Shaping a minibinder for a phasin domain-containing protein

The starting design is a 79-residue helical minibinder that lays its first two helices against helices of the target, a phasin domain-containing protein from unclassified Elusimicrobiota. Every structure and binding outcome here is computed, with no measurement behind it.

Target sequence: MRKQKEDVKQQAVESINESIEIGIEAQEKLEEMWQQGIEDSFEAAQSGLRQVRSAAASLGAGMPWAAALQPATDVYYGLQEKNLESARSAAKAAFGVYRKSFAAPVRKMMRERSSRLAEKVGA

Starting design: SDDLKARLISAAKTVIEISKKVEDDDDDDDDDEIKALAAESLEELLSFGRPLYEQDDDDDEEIEELLDSIEEAIERLRR

Folding the sequences together gives this model.
């Protein structure tokens, strides 16, 4: 009875420790998926903005009186492109801070709890 | 990936099963710590697994039953 109780506790700790490692892998995978989603969203937006700018330039080239508007149009699209690139950079930086300052320490804490329990039960 | 999803499912089922065995023999201080860590592990599997399961965009009844079992096990372990 005592030996069977000790075997169950050892089995439980081993199963929980394996589960914690699998959970950590899932968390890291989700972070990678979220990072890729951020990049894909901005790529789509930046590509769309470039297509709109190109179409506007083509339309303007076909209208003789549009030449006077070209400087204002260039400023407008240039600002939009700069703002979108700034937003992309900020989103990447904010997610990087989340991963480094919150997600990674949480994973470290779970590994430490798991290790302490394994030593306590297995020793 | 699909391998990670299968491993998450297997890990959750294993922790649920073993936590029931620990509950049956709860005269030990270590049992409380084991139960607490099991509940935390299951909560992480639930939180991080749910987006991955839902990524497949289906109504998999086995997954829904698993998620319910995880929630019930957490509640039982934290009682």
């Amino acid at each position: 009875m005592r030996k069977q109780k000790e075997d169950v506790k050892q089995q439980a700790v081993e199963s929980i420790n394996e589960s914690i490692e699998i959970g950590i892998e899932a968390q890291e995978k989700l972070e990678e998926m979220w990072q890729q989603g951020i990049e894909d969203s901005f790529e789509a937006a930046q590509s769309g903005l470039r297509q709109v700018r190109s179409a506007a330039a083509s339309l303007g080239a076909g209208m003789p009186w549009a030449a006077a508007l070209q400087p204002a149009t260039d400023v407008y699209y240039g600002l939009q492109e700069k703002n979108l690139e700034s937003a992309r950079s900020a989103a990447k930086a904010a997610f990087g801070v989340y991963r480094k300052s919150f997600a990674a320490p949480v994973r470290k804490m779970m590994r430490e709890r798991s290790s302490r329990l394994a030593e306590k039960v297995g020793a | 990936s699909d391998d990670l999803k299968a491993r998450l499912i297997s890990a959750a089922k294993t922790v649920i099963e073993i936590s029931k065995k620990v509950e049956d023999d709860d005269d030990d201080d270590d049992d409380d710590e084991i139960k607490a860590l099991a509940a935390e592990s299951l909560e992480e599997l639930l939180s991080f697994g749910r987006p991955l399961y839902e990524q497949d965009d289906d109504d998999d009844e086995e997954i829904e039953e698993l998620l319910d079992s995880i929630e019930e096990a957490i509640e039982r372990l934290r009682r």

At one end, binder Leu4, Leu8, Phe48 and Leu52 gather around target Ala26. Further along, binder Ile34 and Leu37 cover target Val13, Ile16, Ile20 and Leu117, while an acidic binder stretch pairs with target Lys5, Lys9 and Lys120. Below, residues are the binder's unless marked as the target's.

What does Leu8Ile + Thr14Lys + Pro51Ala + Gln55Ala do? Predicted binding is about unchanged. Ile8 sits more loosely than leucine against target Ile22 and Ala26, while Lys14 gains a salt bridge to target Glu18. Gains and losses may cancel, and the starting design stays.

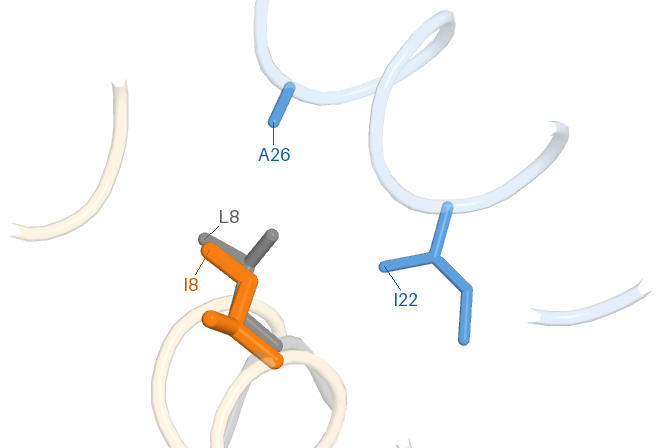
Leu8Ile beside target Ile22 and Ala26, with the old side chain gray, the new one orange and target residues blue. The close-ups each come from a single predicted structure, whose polar contacts are dashed; the description keeps to bonds found in a majority of the models.

How does Leu4Glu + Asp31Ser + Leu45Thr + Pro51Leu fare? It ranks far lower, and the model cannot place it reliably. Leu4 normally rests against target Glu25, Ala26 and Lys29, so a glutamate there may sacrifice packing and repel the target's acid.

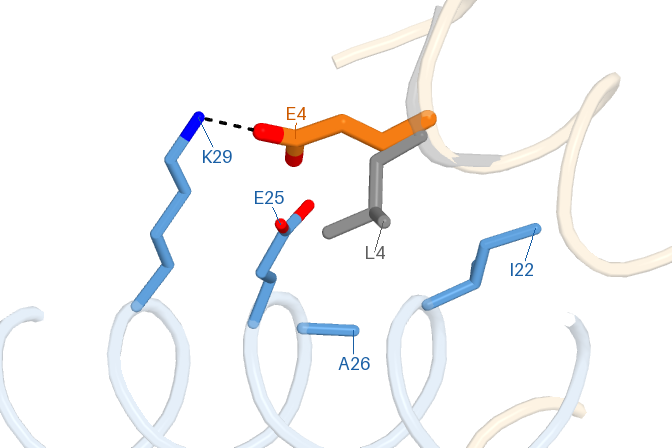
Leu4Glu with target Ile22, Glu25, Ala26 and Lys29.

What about Val22Met + Asp30Trp? The ranking hardly moves. On helix 2, Trp30 trades aspartate's salt bridges to target Lys9 and Lys120 for packing against the former, suggesting that these bridges are replaceable.

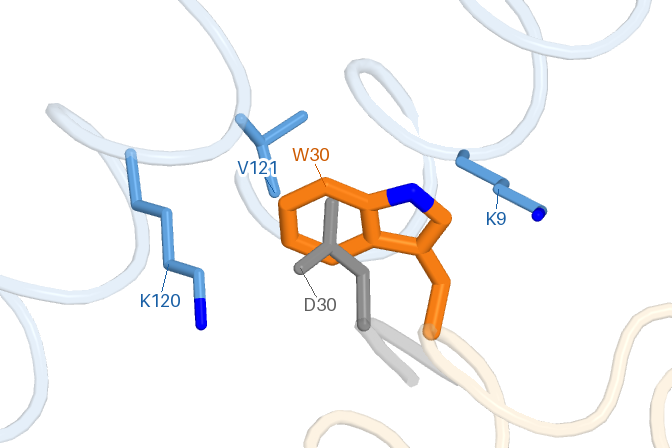
Asp30Trp with target Lys9, Lys120 and Val121.

Where does Asp28Glu + Asp30Trp + Leu37Tyr + Glu40Arg lead? Predicted binding is again about unchanged. Tyr37 gives up leucine's contact with target Ile20 but hydrogen-bonds to target Asn17 and Ser114. Any benefit may be offset as position 28 loses its salt bridge and Arg40 brings positive charge near target Arg113.

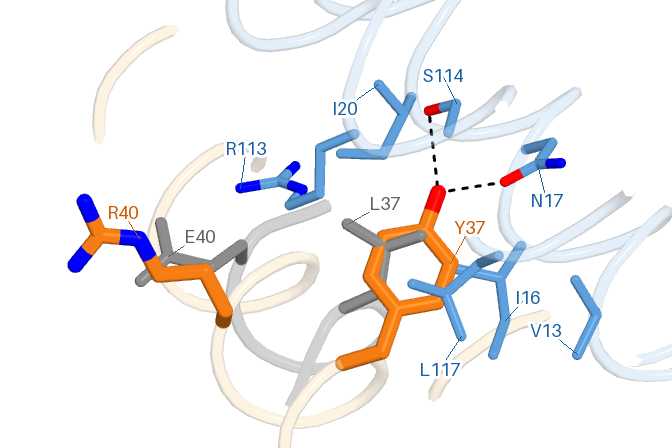
Leu37Tyr + Glu40Arg with target Ile16, Asn17, Ile20, Arg113 and Ser114.

What follows from Arg7Leu + Leu8Phe + Asp28Ala + Pro51Asp? The design is far less likely to bind, by the model, and its placement is uncertain. Leu7 and Ala28 cannot keep the former salt bridges to target Glu25 and Lys9, and Asp51 puts a charge where proline meets target Leu30. Any of these could contribute.

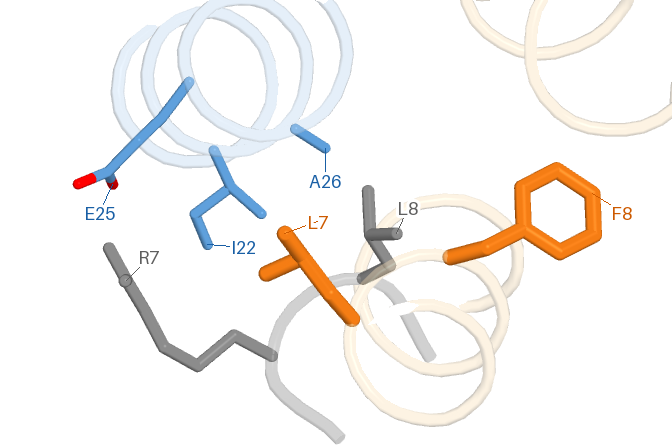
Arg7Leu + Leu8Phe with target Ile22, Glu25 and Ala26.

How does Leu4Phe + Arg7Leu + Val15Leu + Gln55Leu compare? Predicted binding is greatly reduced, with no dependable complex to inspect. Arg7's bridge is again removed, and larger side chains at positions 4 and 15 may crowd target Ala26 and Ile16.

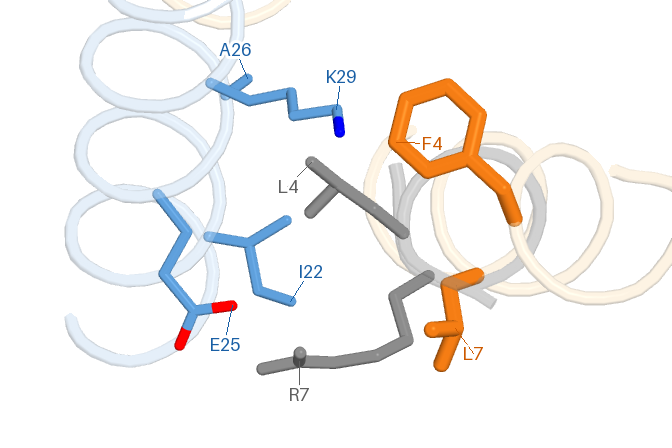
Leu4Phe + Arg7Leu laid onto the earlier design's pose, with target Ile22, Glu25, Ala26 and Lys29.

What happens with Ser1Pro + Leu8Phe + Ile18Leu + Phe48Ile? This step ranks far lower and yields no clear binding arrangement. The original Leu8 and Phe48 meet target Ala26, and Ile18 meets target Gln11 and Ala12. Their replacements remain hydrophobic, so shape may be the problem.

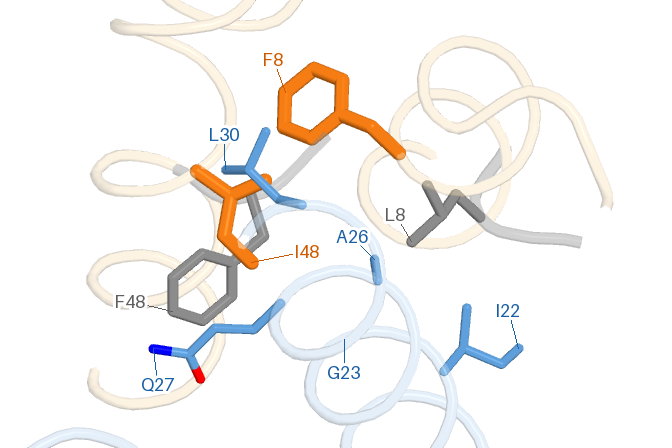
Phe48Ile + Leu8Phe with target Ile22, Ala26, Gln27 and Leu30.

And Leu4Gln + Phe48Val? Predicted binding stays about level. Gln4 keeps only target Ala26 among leucine's partners, but Val48 still reaches target Ala26, Gln27 and Leu30. An aromatic ring therefore seems optional at position 48.

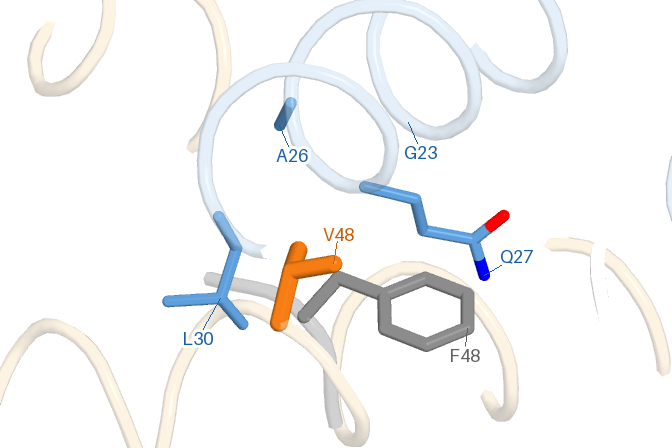
Phe48Val with target Gly23, Ala26, Gln27 and Leu30.

What does Leu8Ile + Ala36Ser bring? Predicted binding is improved, and this becomes the best design so far. Where alanine only grazes target Arg113, serine offers it a hydrogen bond. Ile8 keeps target Ile22 but leaves target Ala26, and Leu45 now also meets target Ile22. The new bond is a plausible cause, though neither substitution is tested alone.

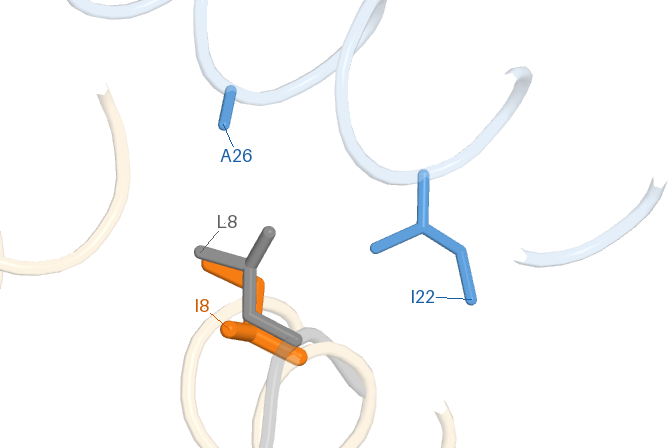
Leu8Ile with target Ile22 and Ala26.

How does Asp30Tyr + Ile34Tyr + Leu37Ser + Pro51His fare? It ranks far below the new best, without a trustworthy placement. Serine is probably too small and polar to replace Leu37 against target Ile16, Ile20 and Leu117, and tyrosine may not fit Ile34's place beside target Val13.

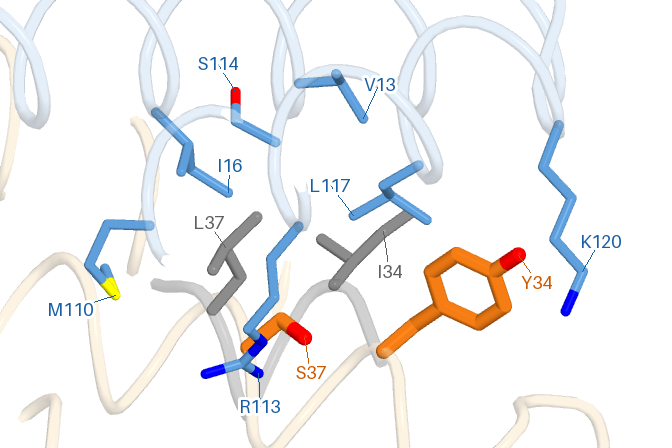
Ile34Tyr + Leu37Ser laid onto the earlier design's pose, with target Val13, Ile16, Arg113 and Leu117.

What comes of Ala11Asn + Asp25Leu + Glu33Ala + Leu37Phe? Predicted binding is sharply reduced. Asn11 adds hydrogen bonds to target Ser19 and the backbone of target Ser15, but Phe37 loses leucine's contacts with target Ile20, Arg113 and Ser114. Val15 and Ile34 also part from target Ile16 and Val13, respectively. The added bonds apparently cannot repay the disturbed central packing.

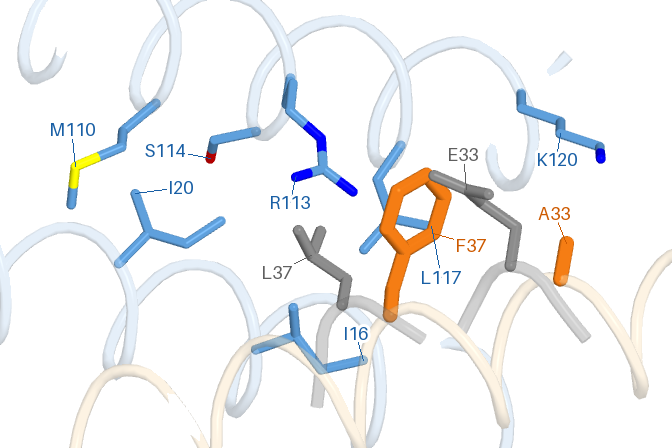
Leu37Phe + Glu33Ala with target Ile16, Ile20, Leu117 and Lys120.

What about Ser36Ala + Glu40Asp + Ser41Tyr + Leu67Phe? The design ranks lower. Ser36's hydrogen bond disappears, although Asp40 pairs with target Arg113. Tyr41 presses on target Ile20 and Met110, and the binder shifts, breaking Arg7's bridge to target Glu25. A ring may be too bulky for serine's place.

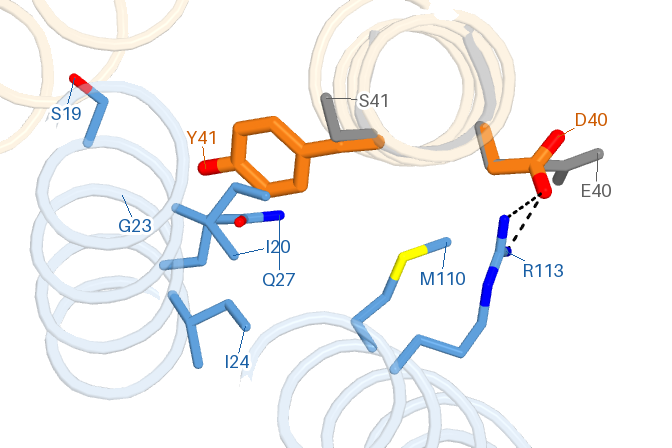
Ser41Tyr + Glu40Asp with target Ile20, Met110 and Arg113, the old binder laid onto the new pose.

Where does Ala11Gly + Gln55Ile lead? Binding is less likely, by the model. Ile55 retains glutamine's contact with target Met33, whereas Gly11 loses alanine's packing against target Ser19. Glycine also tends to destabilize helices, making it the likelier cause.

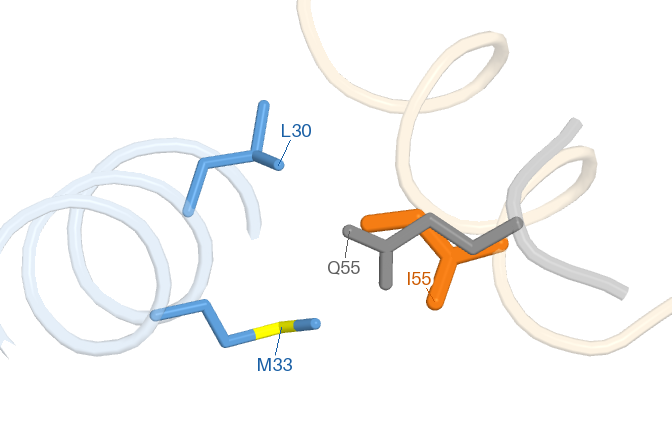
Gln55Ile with target Leu30 and Met33.

How does Ile18Val + Leu45Met compare? It ranks far lower. The shorter Val18 exchanges target Gln11 for target Ser15, and Met45 meets target Ser19 instead of target Ile22. Ile8 and Leu52 lose hydrophobic contacts too, so these conservative substitutions may loosen the wider interface.

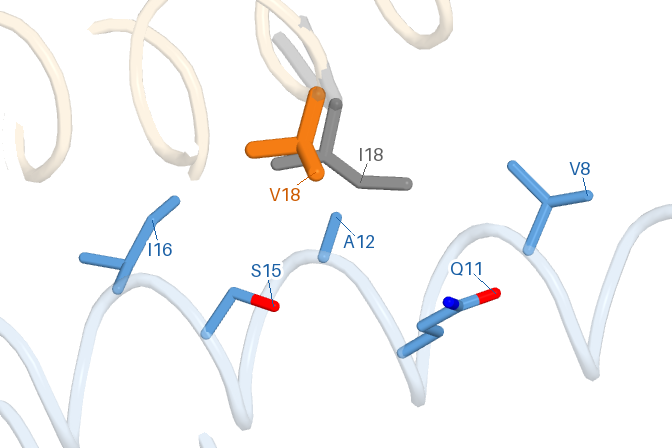
Ile18Val with target Val8, Gln11, Ala12, Ser15 and Ile16.

What happens with Lys21Arg + Glu33Asp + Glu44Trp + Leu52Ile? Predicted binding is essentially unchanged, and the substitutions are not kept. Trp44 extends beyond target Met110 to target Gly23, Ile24, Gln27 and Arg107, but Ile52 lets go of target Leu30 and Met33, perhaps cancelling the gain.

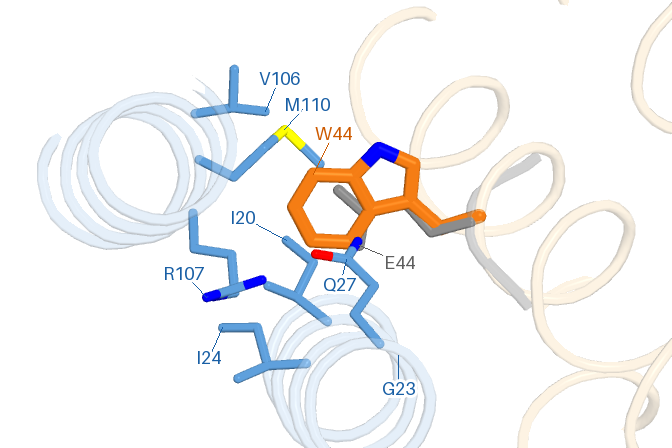
Glu44Trp with target Gly23, Ile24, Gln27, Arg107 and Met110.

What does Glu17Ala + Asp25Leu + Glu40Asp + Ser41Ala do? It ranks higher and is carried forward. In the loop, Leu25 extends aspartate's contact with target Lys5 to target Val8 and Lys9, plausibly because leucine suits valine and the lysines' hydrocarbon stems. Asp40 trades packing against target Met110 for a salt bridge to target Arg113, which loses its bond to Ser36. Ala41 makes only light contact, and Ala17 has no stable partner. Leu25 and Asp40 also appear in lower-ranked designs, so the credit belongs to the combination.

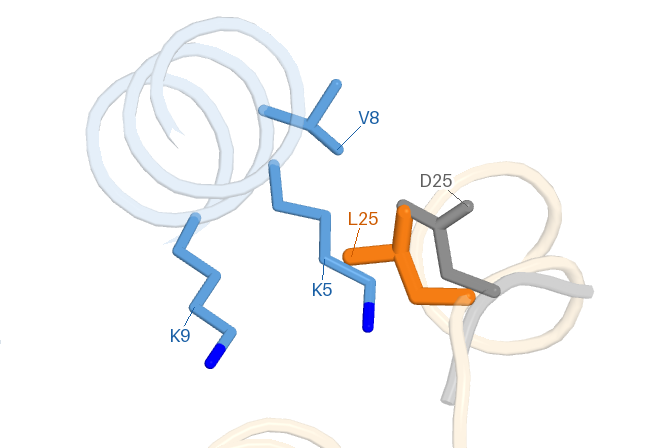
Asp25Leu with target Lys5, Val8 and Lys9.

The overall best design carries Leu8Ile + Glu17Ala + Asp25Leu + Ala36Ser + Glu40Asp + Ser41Ala. It ranks far higher than the start, and its interface is confidently predicted.

Final design: SDDLKARIISAAKTVIAISKKVEDLDDDDDDDEIKSLAADALEELLSFGRPLYEQDDDDDEEIEELLDSIEEAIERLRR

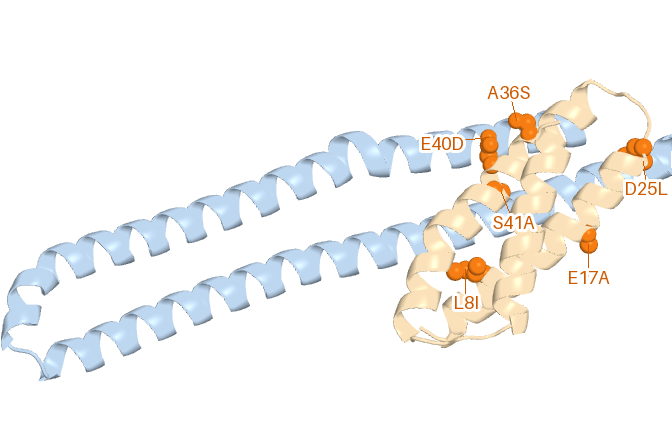
The final complex, with the target pale blue, the binder pale orange and side chains that differ from the start as orange spheres.

The predictions favor a closely fitted hydrophobic face. Its center is Ile34 and Leu37, covering target Val13, Ile16, Ile20 and Leu117, with Ala11, Val15 and Ile18 alongside and a small residue at 41. Leu4, Ile8, Leu45, Phe48 and Leu52 cover the stretch from target Ile22 to target Met33, while Leu25 packs at the opposite end. Complementary charges line the edges: Arg7 for target Glu25, Asp40 for target Arg113, and acids at 28, 30, 31 and 33 for target Lys9 and Lys120.

Because substitutions come in groups, the cautions are inferences. The predictions lean against serine or phenylalanine at 37, although tyrosine is tolerated, and against phenylalanine at 8, tyrosine at 41, acids at 4 or 51, and replacing Arg7, Ala11, Ile18 or Leu45. They favor adding contacts at the edges while leaving the central packing intact.